# Swapping Side Chains at the Interface of a Nanobody and an AsnC-Family Regulator

The target is a transcriptional regulator of the AsnC family from Paracoccus, and the sequence shown may be just one domain of it. The binder is a nanobody, a single antibody domain of 112 residues.

Target sequence: MRPVFVQFRCTPGKTYEVAEAIYDREIVSELYSTSGEYDLMAKIYVPDDQDVGKFLSESLFDIPDIRRTLTTMTFKAF
Starting binder sequence: EVQLVESGGGLVQAGGSLRLSCVASGINIEDDILAWYRQPPGNERDWVATIYGDKTRYADSVKGRFTVSRDNAKNTLYLQMNSLEPEDTATYYCWDRQNEIWGQGTLVTVSS

Structure prediction before any mutation:
């Protein structure tokens, strides 16, 4: 398992519904509402043997109120 | 340049059928999350259906009547709409989540 950080922009007024749906996928260790261009930020664990982009797409494709994502990969913890 | 262009809209009687097309250029849609949305007159844009690979999901209001599909060789997304009702009247948009791009829309009008 390796962590990635994903920010979500949601349909206006739907942030709580999206957050609940993301949590129900049981892939998130931390999930926060945020200010600015995005509405949610998640720390998501991805299995080491899977493509990050494919894993995220397969896990989240059917949450219609996700309008934009930004995935931040990490290389080294300090 | 990345574009999505919808077509196939028009005027149809209640109970009728239409097939919408969305042709993509500048991208390969095979690995993308693609969706249809619709915007009824005077209302917000509503989700209709999503396709990713061979997986599909539908809004409850269209289940059993609408089918989303794609033809990767033609780089085209389809929406087959059957048993149309006046409440299906809207401008229909295709959308690519990964590229954050919308088509221009195609108007569907269902008359009673």
């Amino acid at each position: 398992m390796r962590p990635v950080f994903v920010q979500f922009r949601c349909t206006p007024g739907k942030t709580y519904e999206v957050a609940e749906a993301i949590y129900d996928r049981e892939i998130v260790s931390e999930l926060y509402s945020t200010s600015g261009e995005y509405d949610l930020m998640a720390k998501i664990y991805v299995p080491d043997d899977q493509d990050v982009g494919k894993f995220l797409s397969e896990s989240l494709f059917d949450i219609p109120d996700i309008r934009r994502t930004l995935t931040t990969m990490t290389f080294k913890a300090f | 340049e990345v574009q999505l262009v919808e077509s196939g809209g028009g005027l149809v009687q209640a109970g009728g059928s239409l097939r919408l097309s969305c042709v993509a250029s500048g991208i390969n849609i095979e690995d993308d999350i693609l969706a249809w949305y619709r915007q009824p007159p005077g209302n917000e844009r509503d989700w209709v259906a999503t396709i990713y690979g061979d997986k599909t999901r539908y809004a409850d209001s269209v289940k059993g009547r609408f089918t989303v599909s794609r033809d990767n060789a033609k780089n085209t997304l389809y929406l087959q709409m059957n048993s149309l009702e006046p409440e299906d009247t809207a401008t229909y948009y295709c959308w690519d989540r990964q590229n954050e791009i919308w088509g221009q829309g195609t108007l569907v009008t269902v008359s009673s």

Residue numbers simply count along each chain, so the binder's do not follow an antibody numbering scheme. The structures and the changes in binding described here were all predicted by computer, not measured.

The site on the target combines a helix (K54, S57, E58), a loop (F61, D62, P64, D65, I66) and strand residues rich in positive charge (R9, R67, R68). F61 offers an aromatic surface, with acidic D62 next to it. In the starting model, the binder's I33, T50, Y52, K55 and R57 gather around F61. Its W95 lies against the target's R67, its R97 hydrogen-bonds to the loop's backbone, and its E100 pairs with R68. Framework residues Y37 and W47 meet the loop at P64.

Each mutant below is made from the working design, meaning the best one so far.

1. What consequence does T50A have for the binding of the binder to the target? Predicted binding becomes stronger, and A50 joins the working design. Residue 50 sits in CDR2, facing the target's F61, and both the old threonine and the new alanine touch that ring. The swap removes a hydroxyl, and a plain methyl group probably suits an aromatic neighbor better. Elsewhere in the model, the binder's K55 now also touches the target's E58, and E100 gains a salt bridge with R9.

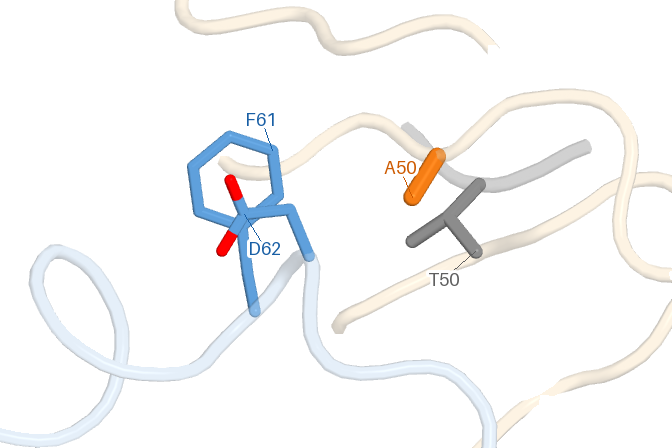
T50A beside the target's F61 and D62, with the old side chain in gray, the new one in orange and the target's residues in blue. Only one of the repeated predictions is pictured each time, with dashes for its possible hydrogen bonds; the text counts only contacts that most of the models share.

2. Would you kindly tell me whether the Y52F/K55R mutant is a gain or a loss for binding, in your view? Seemingly a loss, by prediction, so the working design stays as it is. Both residues are in CDR2. Y52 touches the target's K54, S57, E58 and F61; F52 keeps the last three but not K54. R55 still touches E58 and F61 and adds a salt bridge with E58. That extra pairing does not rescue the mutant. The tyrosine's missing hydroxyl may matter, but the two swaps cannot be separated here.

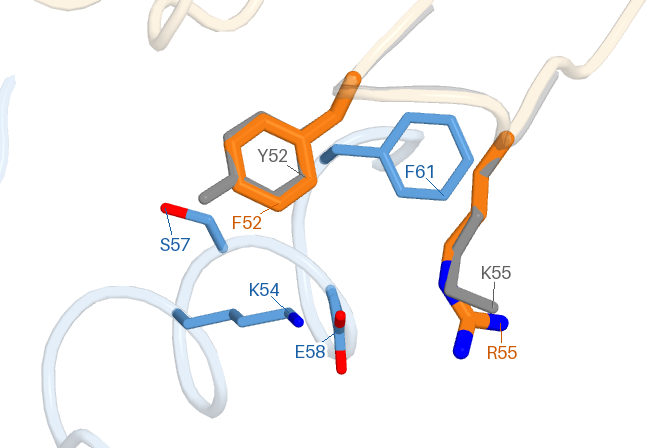
Y52F and K55R, shown with the target's K54, S57, E58 and F61.

3. Would the E100D mutant bind the target less well than the working design? Yes, less well, according to the prediction, and E100 is kept. This CDR3 glutamate forms salt bridges with the target's R9 and R68 and lies against R68. Aspartate carries the same charge but is one carbon shorter, and in the model it holds no steady contact with the target. The likely reason is reach. The binder's W102 also loses its contact with R67.

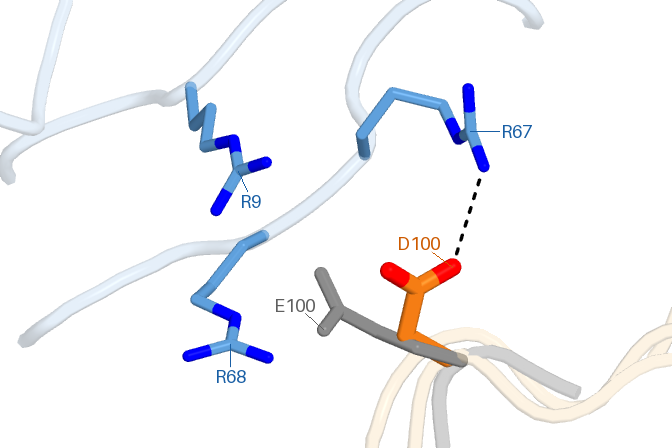
E100D, shown with the target's R9, R67 and R68.

4. If we swap in R57S/E100R, does the binder hold onto the target any differently? Not really; predicted binding is about the same, and the working design does not change. In CDR2, R57 touches the target's F61 and D62 and forms a salt bridge with D62; S57 touches both and hydrogen-bonds to D62 instead. In CDR3, R100 puts a positive charge near the target's R68, where E100 had paired with it. That looks unfavorable, yet the total barely moves. One swap may offset the other, but this pair cannot show it.

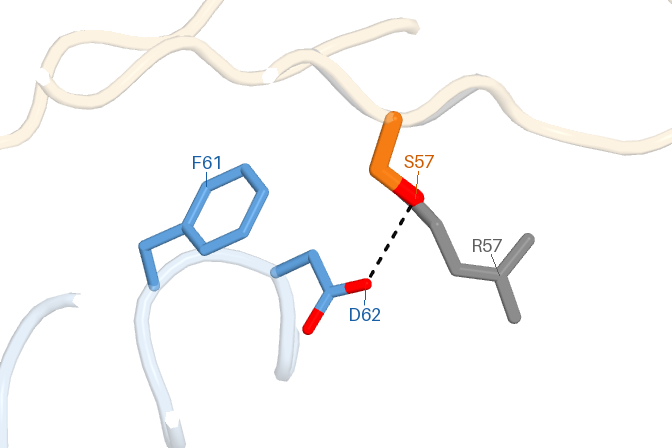
The R57S part of the double mutant, shown with the target's F61 and D62.

5. What consequence does W95F/R97Q have for the binding of the binder to the target? Predicted binding becomes much stronger, and both swaps enter the working design. Both sit in CDR3. F95 still lies against the target's R67, as W95 did. Q97 keeps its contact with I66 but gives up the one with F61, along with R97's hydrogen bonds to the backbone of L60, F61 and I63. So the gain comes despite lost contacts. Removing a positive charge from a site already rich in arginine may help, though the two swaps share the credit. Nearby, the binder's E100 now touches R67 too, and Y37 hydrogen-bonds to the backbone of D65 rather than P64.

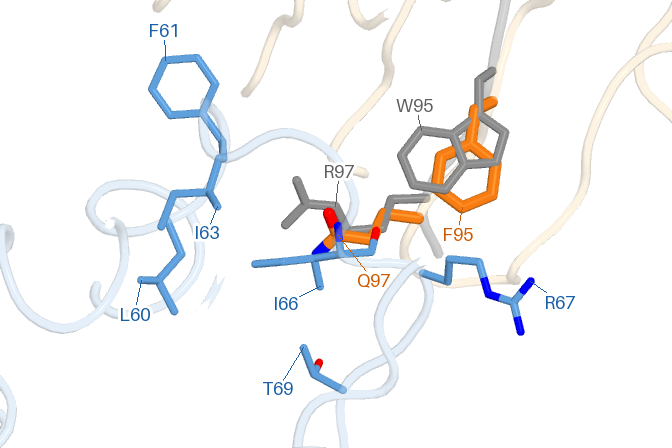
W95F and R97Q, shown with the target's L60, F61, I63, I66, R67 and T69.

6. Would you kindly tell me whether the Y52M mutant is a gain or a loss for binding, in your view? Seemingly a loss, and a large one by prediction, so Y52 remains. M52 still touches the target's S57, E58 and F61, just as the tyrosine does, but the binder's A50 loses its contact with F61. Methionine is greasy and flexible and has no aromatic ring, which may make it a poorer partner for F61. The contacts alone do not account for so large a drop.

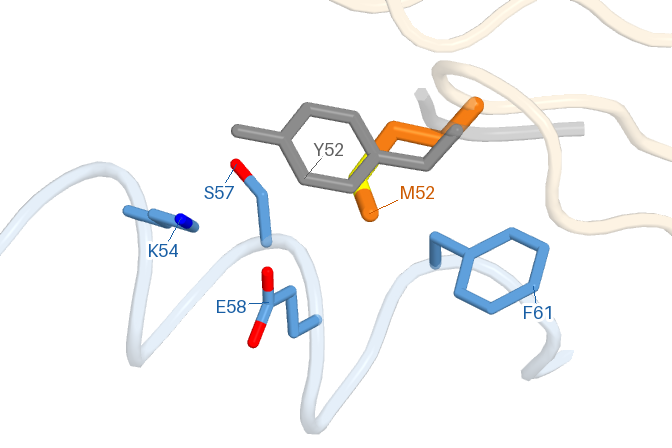
Y52M, shown with the target's K54, S57, E58 and F61.

7. Would the F95Y mutant bind the target less well than the working design? Yes, it is predicted to bind less well, and F95 stays. The ring in CDR3 still lies against the target's R67, and the added hydroxyl even brings a hydrogen bond to R67's backbone. Gaining a bond and still losing ground suggests that the extra polar group costs more than it returns here.

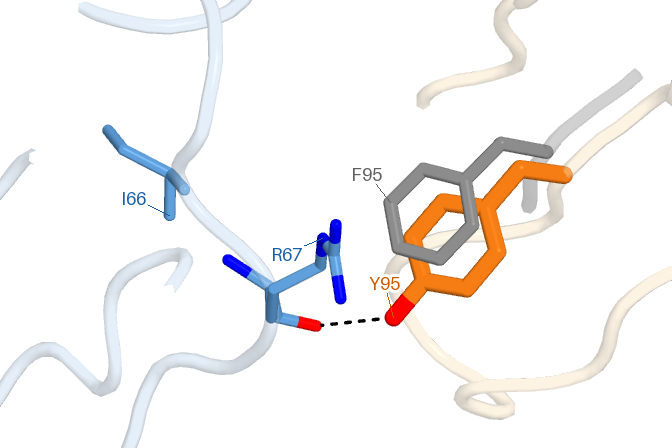
F95Y, shown with the target's I66 and R67.

8. If we swap in R57K, does the binder hold onto the target any differently? Not really; the prediction is about the same, and R57 is retained. K57 keeps the contacts with the target's F61 and D62 but loses the salt bridge with D62. Since losing it changes so little, that charge pairing probably adds little to binding.

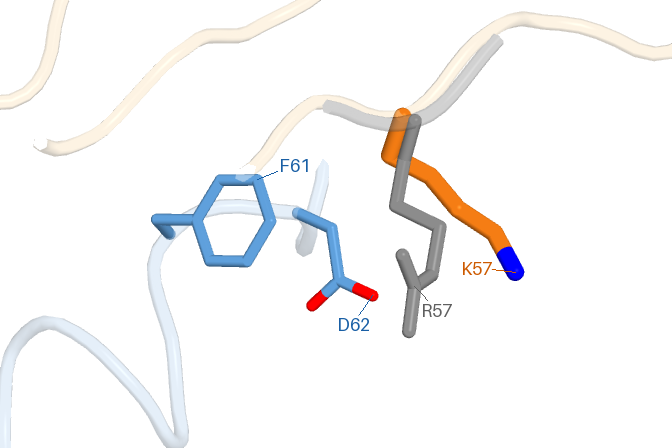
R57K, shown with the target's F61 and D62.

9. What consequence does A50T/Y52A have for the binding of the binder to the target? Predicted binding becomes much weaker, and neither swap is kept. The first restores the original threonine facing the target's F61; the second cuts a large aromatic side chain down to a methyl group. The model no longer settles on a dependable way for the two proteins to dock, so there are no new contacts to read. Losing the ring that covered S57, E58 and F61 is a plausible cause, but the pair does not isolate it.

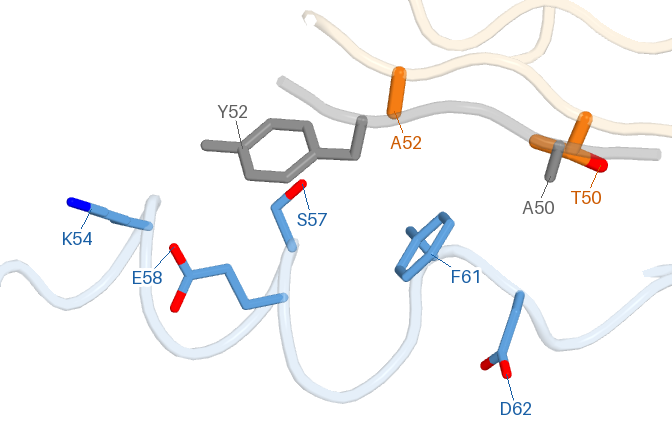
A50T and Y52A, shown with the target's K54, S57, E58, F61 and D62.

10. Would you kindly tell me whether the I33L/E100D mutant is a gain or a loss for binding, in your view? Seemingly a loss, again a large predicted one, and the working design stands. I33, in CDR1, touches the target's S57 and F61, while E100 pairs with R9 and R68 and lies against R67 and R68. With both swapped, the docking becomes too uncertain to interpret. The shorter acid probably reaches the arginines less well, but how much each swap contributes is unclear from this mutant.

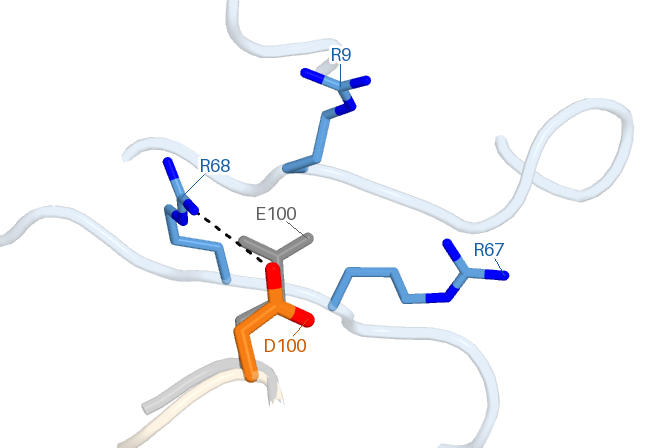
The E100D part of the double mutant, shown with the target's R9, R67 and R68.

11. Would the I51P/K55R mutant bind the target less well than the working design? Yes, far less well by prediction, so I51 and K55 stay. I51 makes only slight contact with the target's F61, whereas K55 touches both E58 and F61. No trustworthy arrangement of the complex emerges. Proline is rigid and may disturb the shape of CDR2, which would matter more than the small contact at 51, though K55R came along with it.

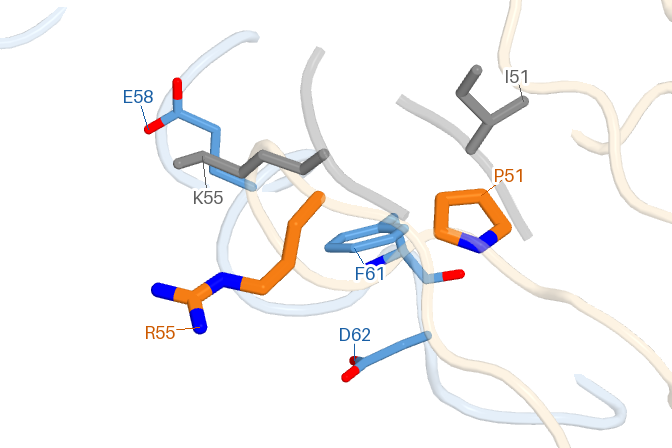
I51P and K55R laid onto the earlier design's pose, with the target's E58, F61 and D62.

12. If we swap in I33L, does the binder hold onto the target any differently? Yes, it loses much of its predicted hold, and I33 is kept. L33 still touches the target's F61 but no longer S57. The two side chains are equally greasy and equal in size, so the difference is probably one of shape: isoleucine branches closer to the backbone. On its own, this swap is enough to bring a large loss.

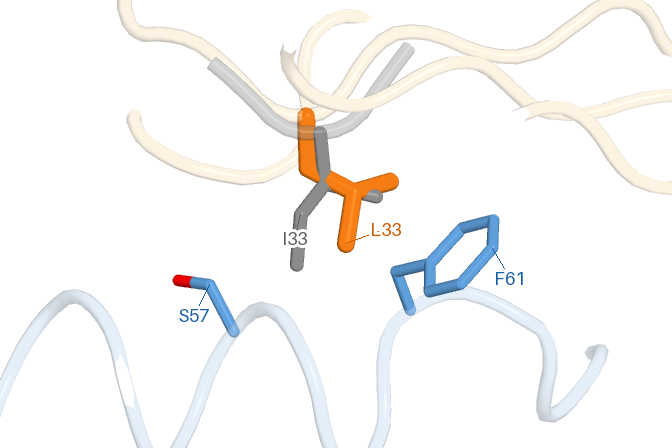
I33L, shown with the target's S57 and F61.

13. What consequence does Y52S have for the binding of the binder to the target? Predicted binding becomes much weaker, and Y52 stays. Serine keeps a hydroxyl but has no ring and little bulk to lay against the target's S57, E58 and F61. The modelled complex has no reliable docking, so its contacts cannot be compared. The hydroxyl alone, it seems, is no substitute for the aromatic ring.

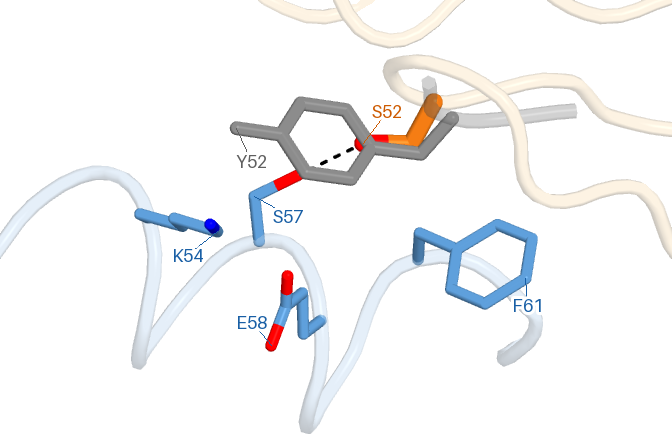
Y52S, shown with the target's K54, S57, E58 and F61.

14. Would you kindly tell me whether the Y52R mutant is a gain or a loss for binding, in your view? Seemingly a loss, predicted to be large, and the swap is dropped. Arginine is long and could in principle meet the target's acidic E58, but the model finds no docking it can stand behind. Size and charge apparently do not replace an aromatic ring beside F61.

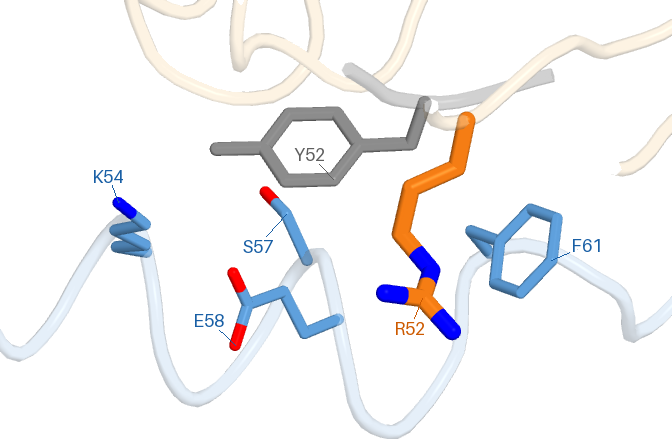
Y52R, shown with the target's K54, S57, E58 and F61.

15. Would the R57G mutant bind the target less well than the working design? No, it is predicted to bind better, and G57 joins the working design. Glycine has no side chain, so the salt bridge with the target's D62 disappears and only a trace of contact with F61 and D62 remains. A long, flexible, charged side chain can cost more to hold in place than it earns, which may be the case here.

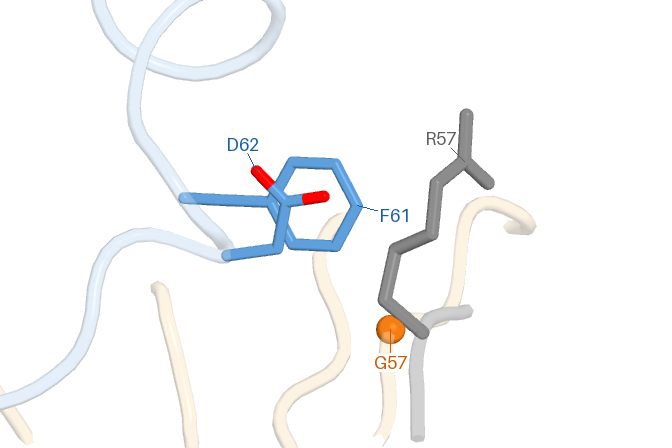
R57G, shown with the target's F61 and D62.

16. If we swap in Y52M, now alongside G57, does the binder hold onto the target any differently? Yes, it again loses much of its predicted hold, and Y52 stays. M52 touches the same target residues as the tyrosine, S57, E58 and F61, and the binder's E44 even gains a salt bridge with the target's K14. The contacts do not explain the drop, though the missing aromatic ring remains a reasonable suspect.

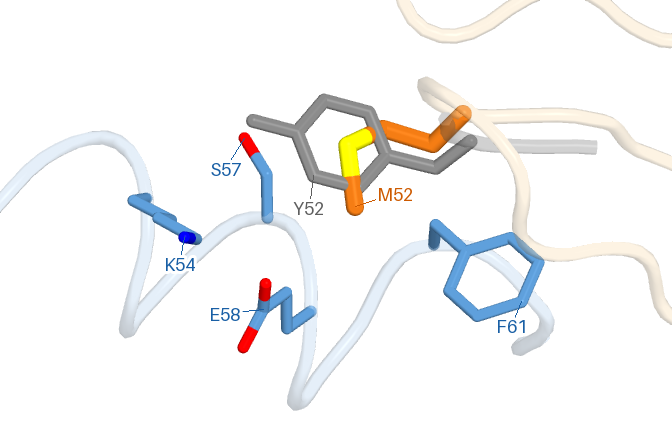
Y52M in the design carrying G57, shown with the target's K54, S57, E58 and F61.

17. What consequence does F95H have for the binding of the binder to the target? Predicted binding becomes weaker, so F95 remains. H95 lies against the target's R67 and hydrogen-bonds to its backbone, while the binder's Q97 gains a hydrogen bond to the backbone of I66. Two new bonds do not make up the difference, perhaps because histidine's ring is more polar than phenylalanine's.

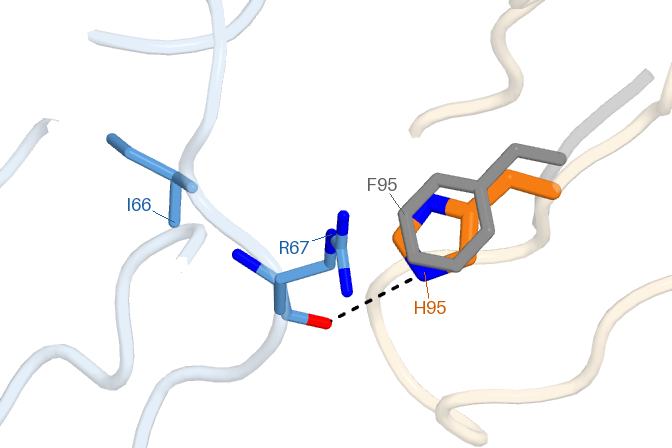
F95H, shown with the target's I66 and R67.

18. Would you kindly tell me whether the I33V mutant is a gain or a loss for binding, in your view? Seemingly neither; it is a predicted wash, and I33 stays. V33 touches the target's S57 and F61 just as isoleucine does, and the binder's Y52 also reaches K54. Valine branches at the same place as isoleucine, which probably explains why it is tolerated.

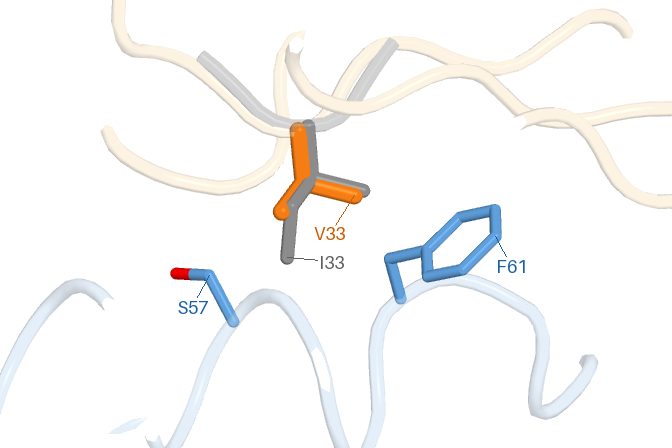
I33V, shown with the target's S57 and F61.

The best design overall is therefore the one that carries T50A, W95F, R97Q and R57G, and it is predicted to bind far better than the starting binder.

Final binder sequence: EVQLVESGGGLVQAGGSLRLSCVASGINIEDDILAWYRQPPGNERDWVAAIYGDKTGYADSVKGRFTVSRDNAKNTLYLQMNSLEPEDTATYYCFDQQNEIWGQGTLVTVSS

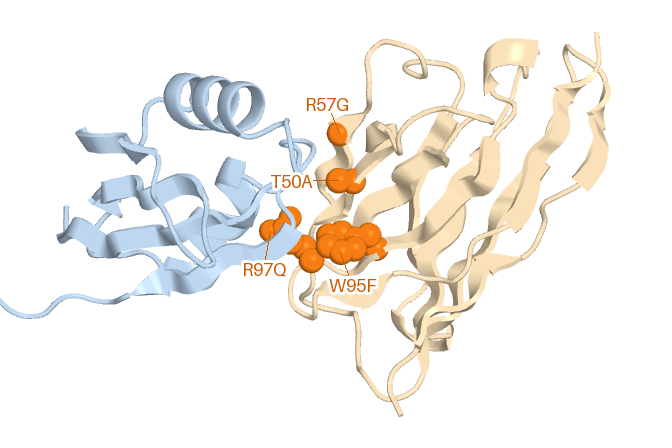
The whole final complex, with the target in pale blue, the binder in pale orange and the side chains that differ from the start as orange spheres.

What does this target want from a binder? The predictions favor a snug, mostly greasy surface around the target's F61. At 52, keep tyrosine: methionine, serine and arginine each cost a great deal alone, and phenylalanine and alanine also lost, though only in pairs. At 33, choose a side chain that branches next to the backbone, isoleucine or valine, and avoid leucine. At 50, small alanine is favored over threonine.

Against the target's R67, position 95 favors phenylalanine over tyrosine or histidine, even when those add hydrogen bonds. Phenylalanine there and glutamine at 97 arrived together, so their shares of the gain remain unknown. At 100, glutamate is the safer choice for meeting R9 and R68, since aspartate appears too short; arginine was tried only alongside another swap.

At 57, the salt bridge to D62 looks dispensable, and glycine is favored over arginine. Avoid proline at 51 as a precaution, although it was tried only with K55R, and leave K55 alone, since arginine there has appeared only in losing pairs. The broader lesson is that a new hydrogen bond or salt bridge is no guarantee of stronger predicted binding: here, the shape and character of the side chain often seem to matter more.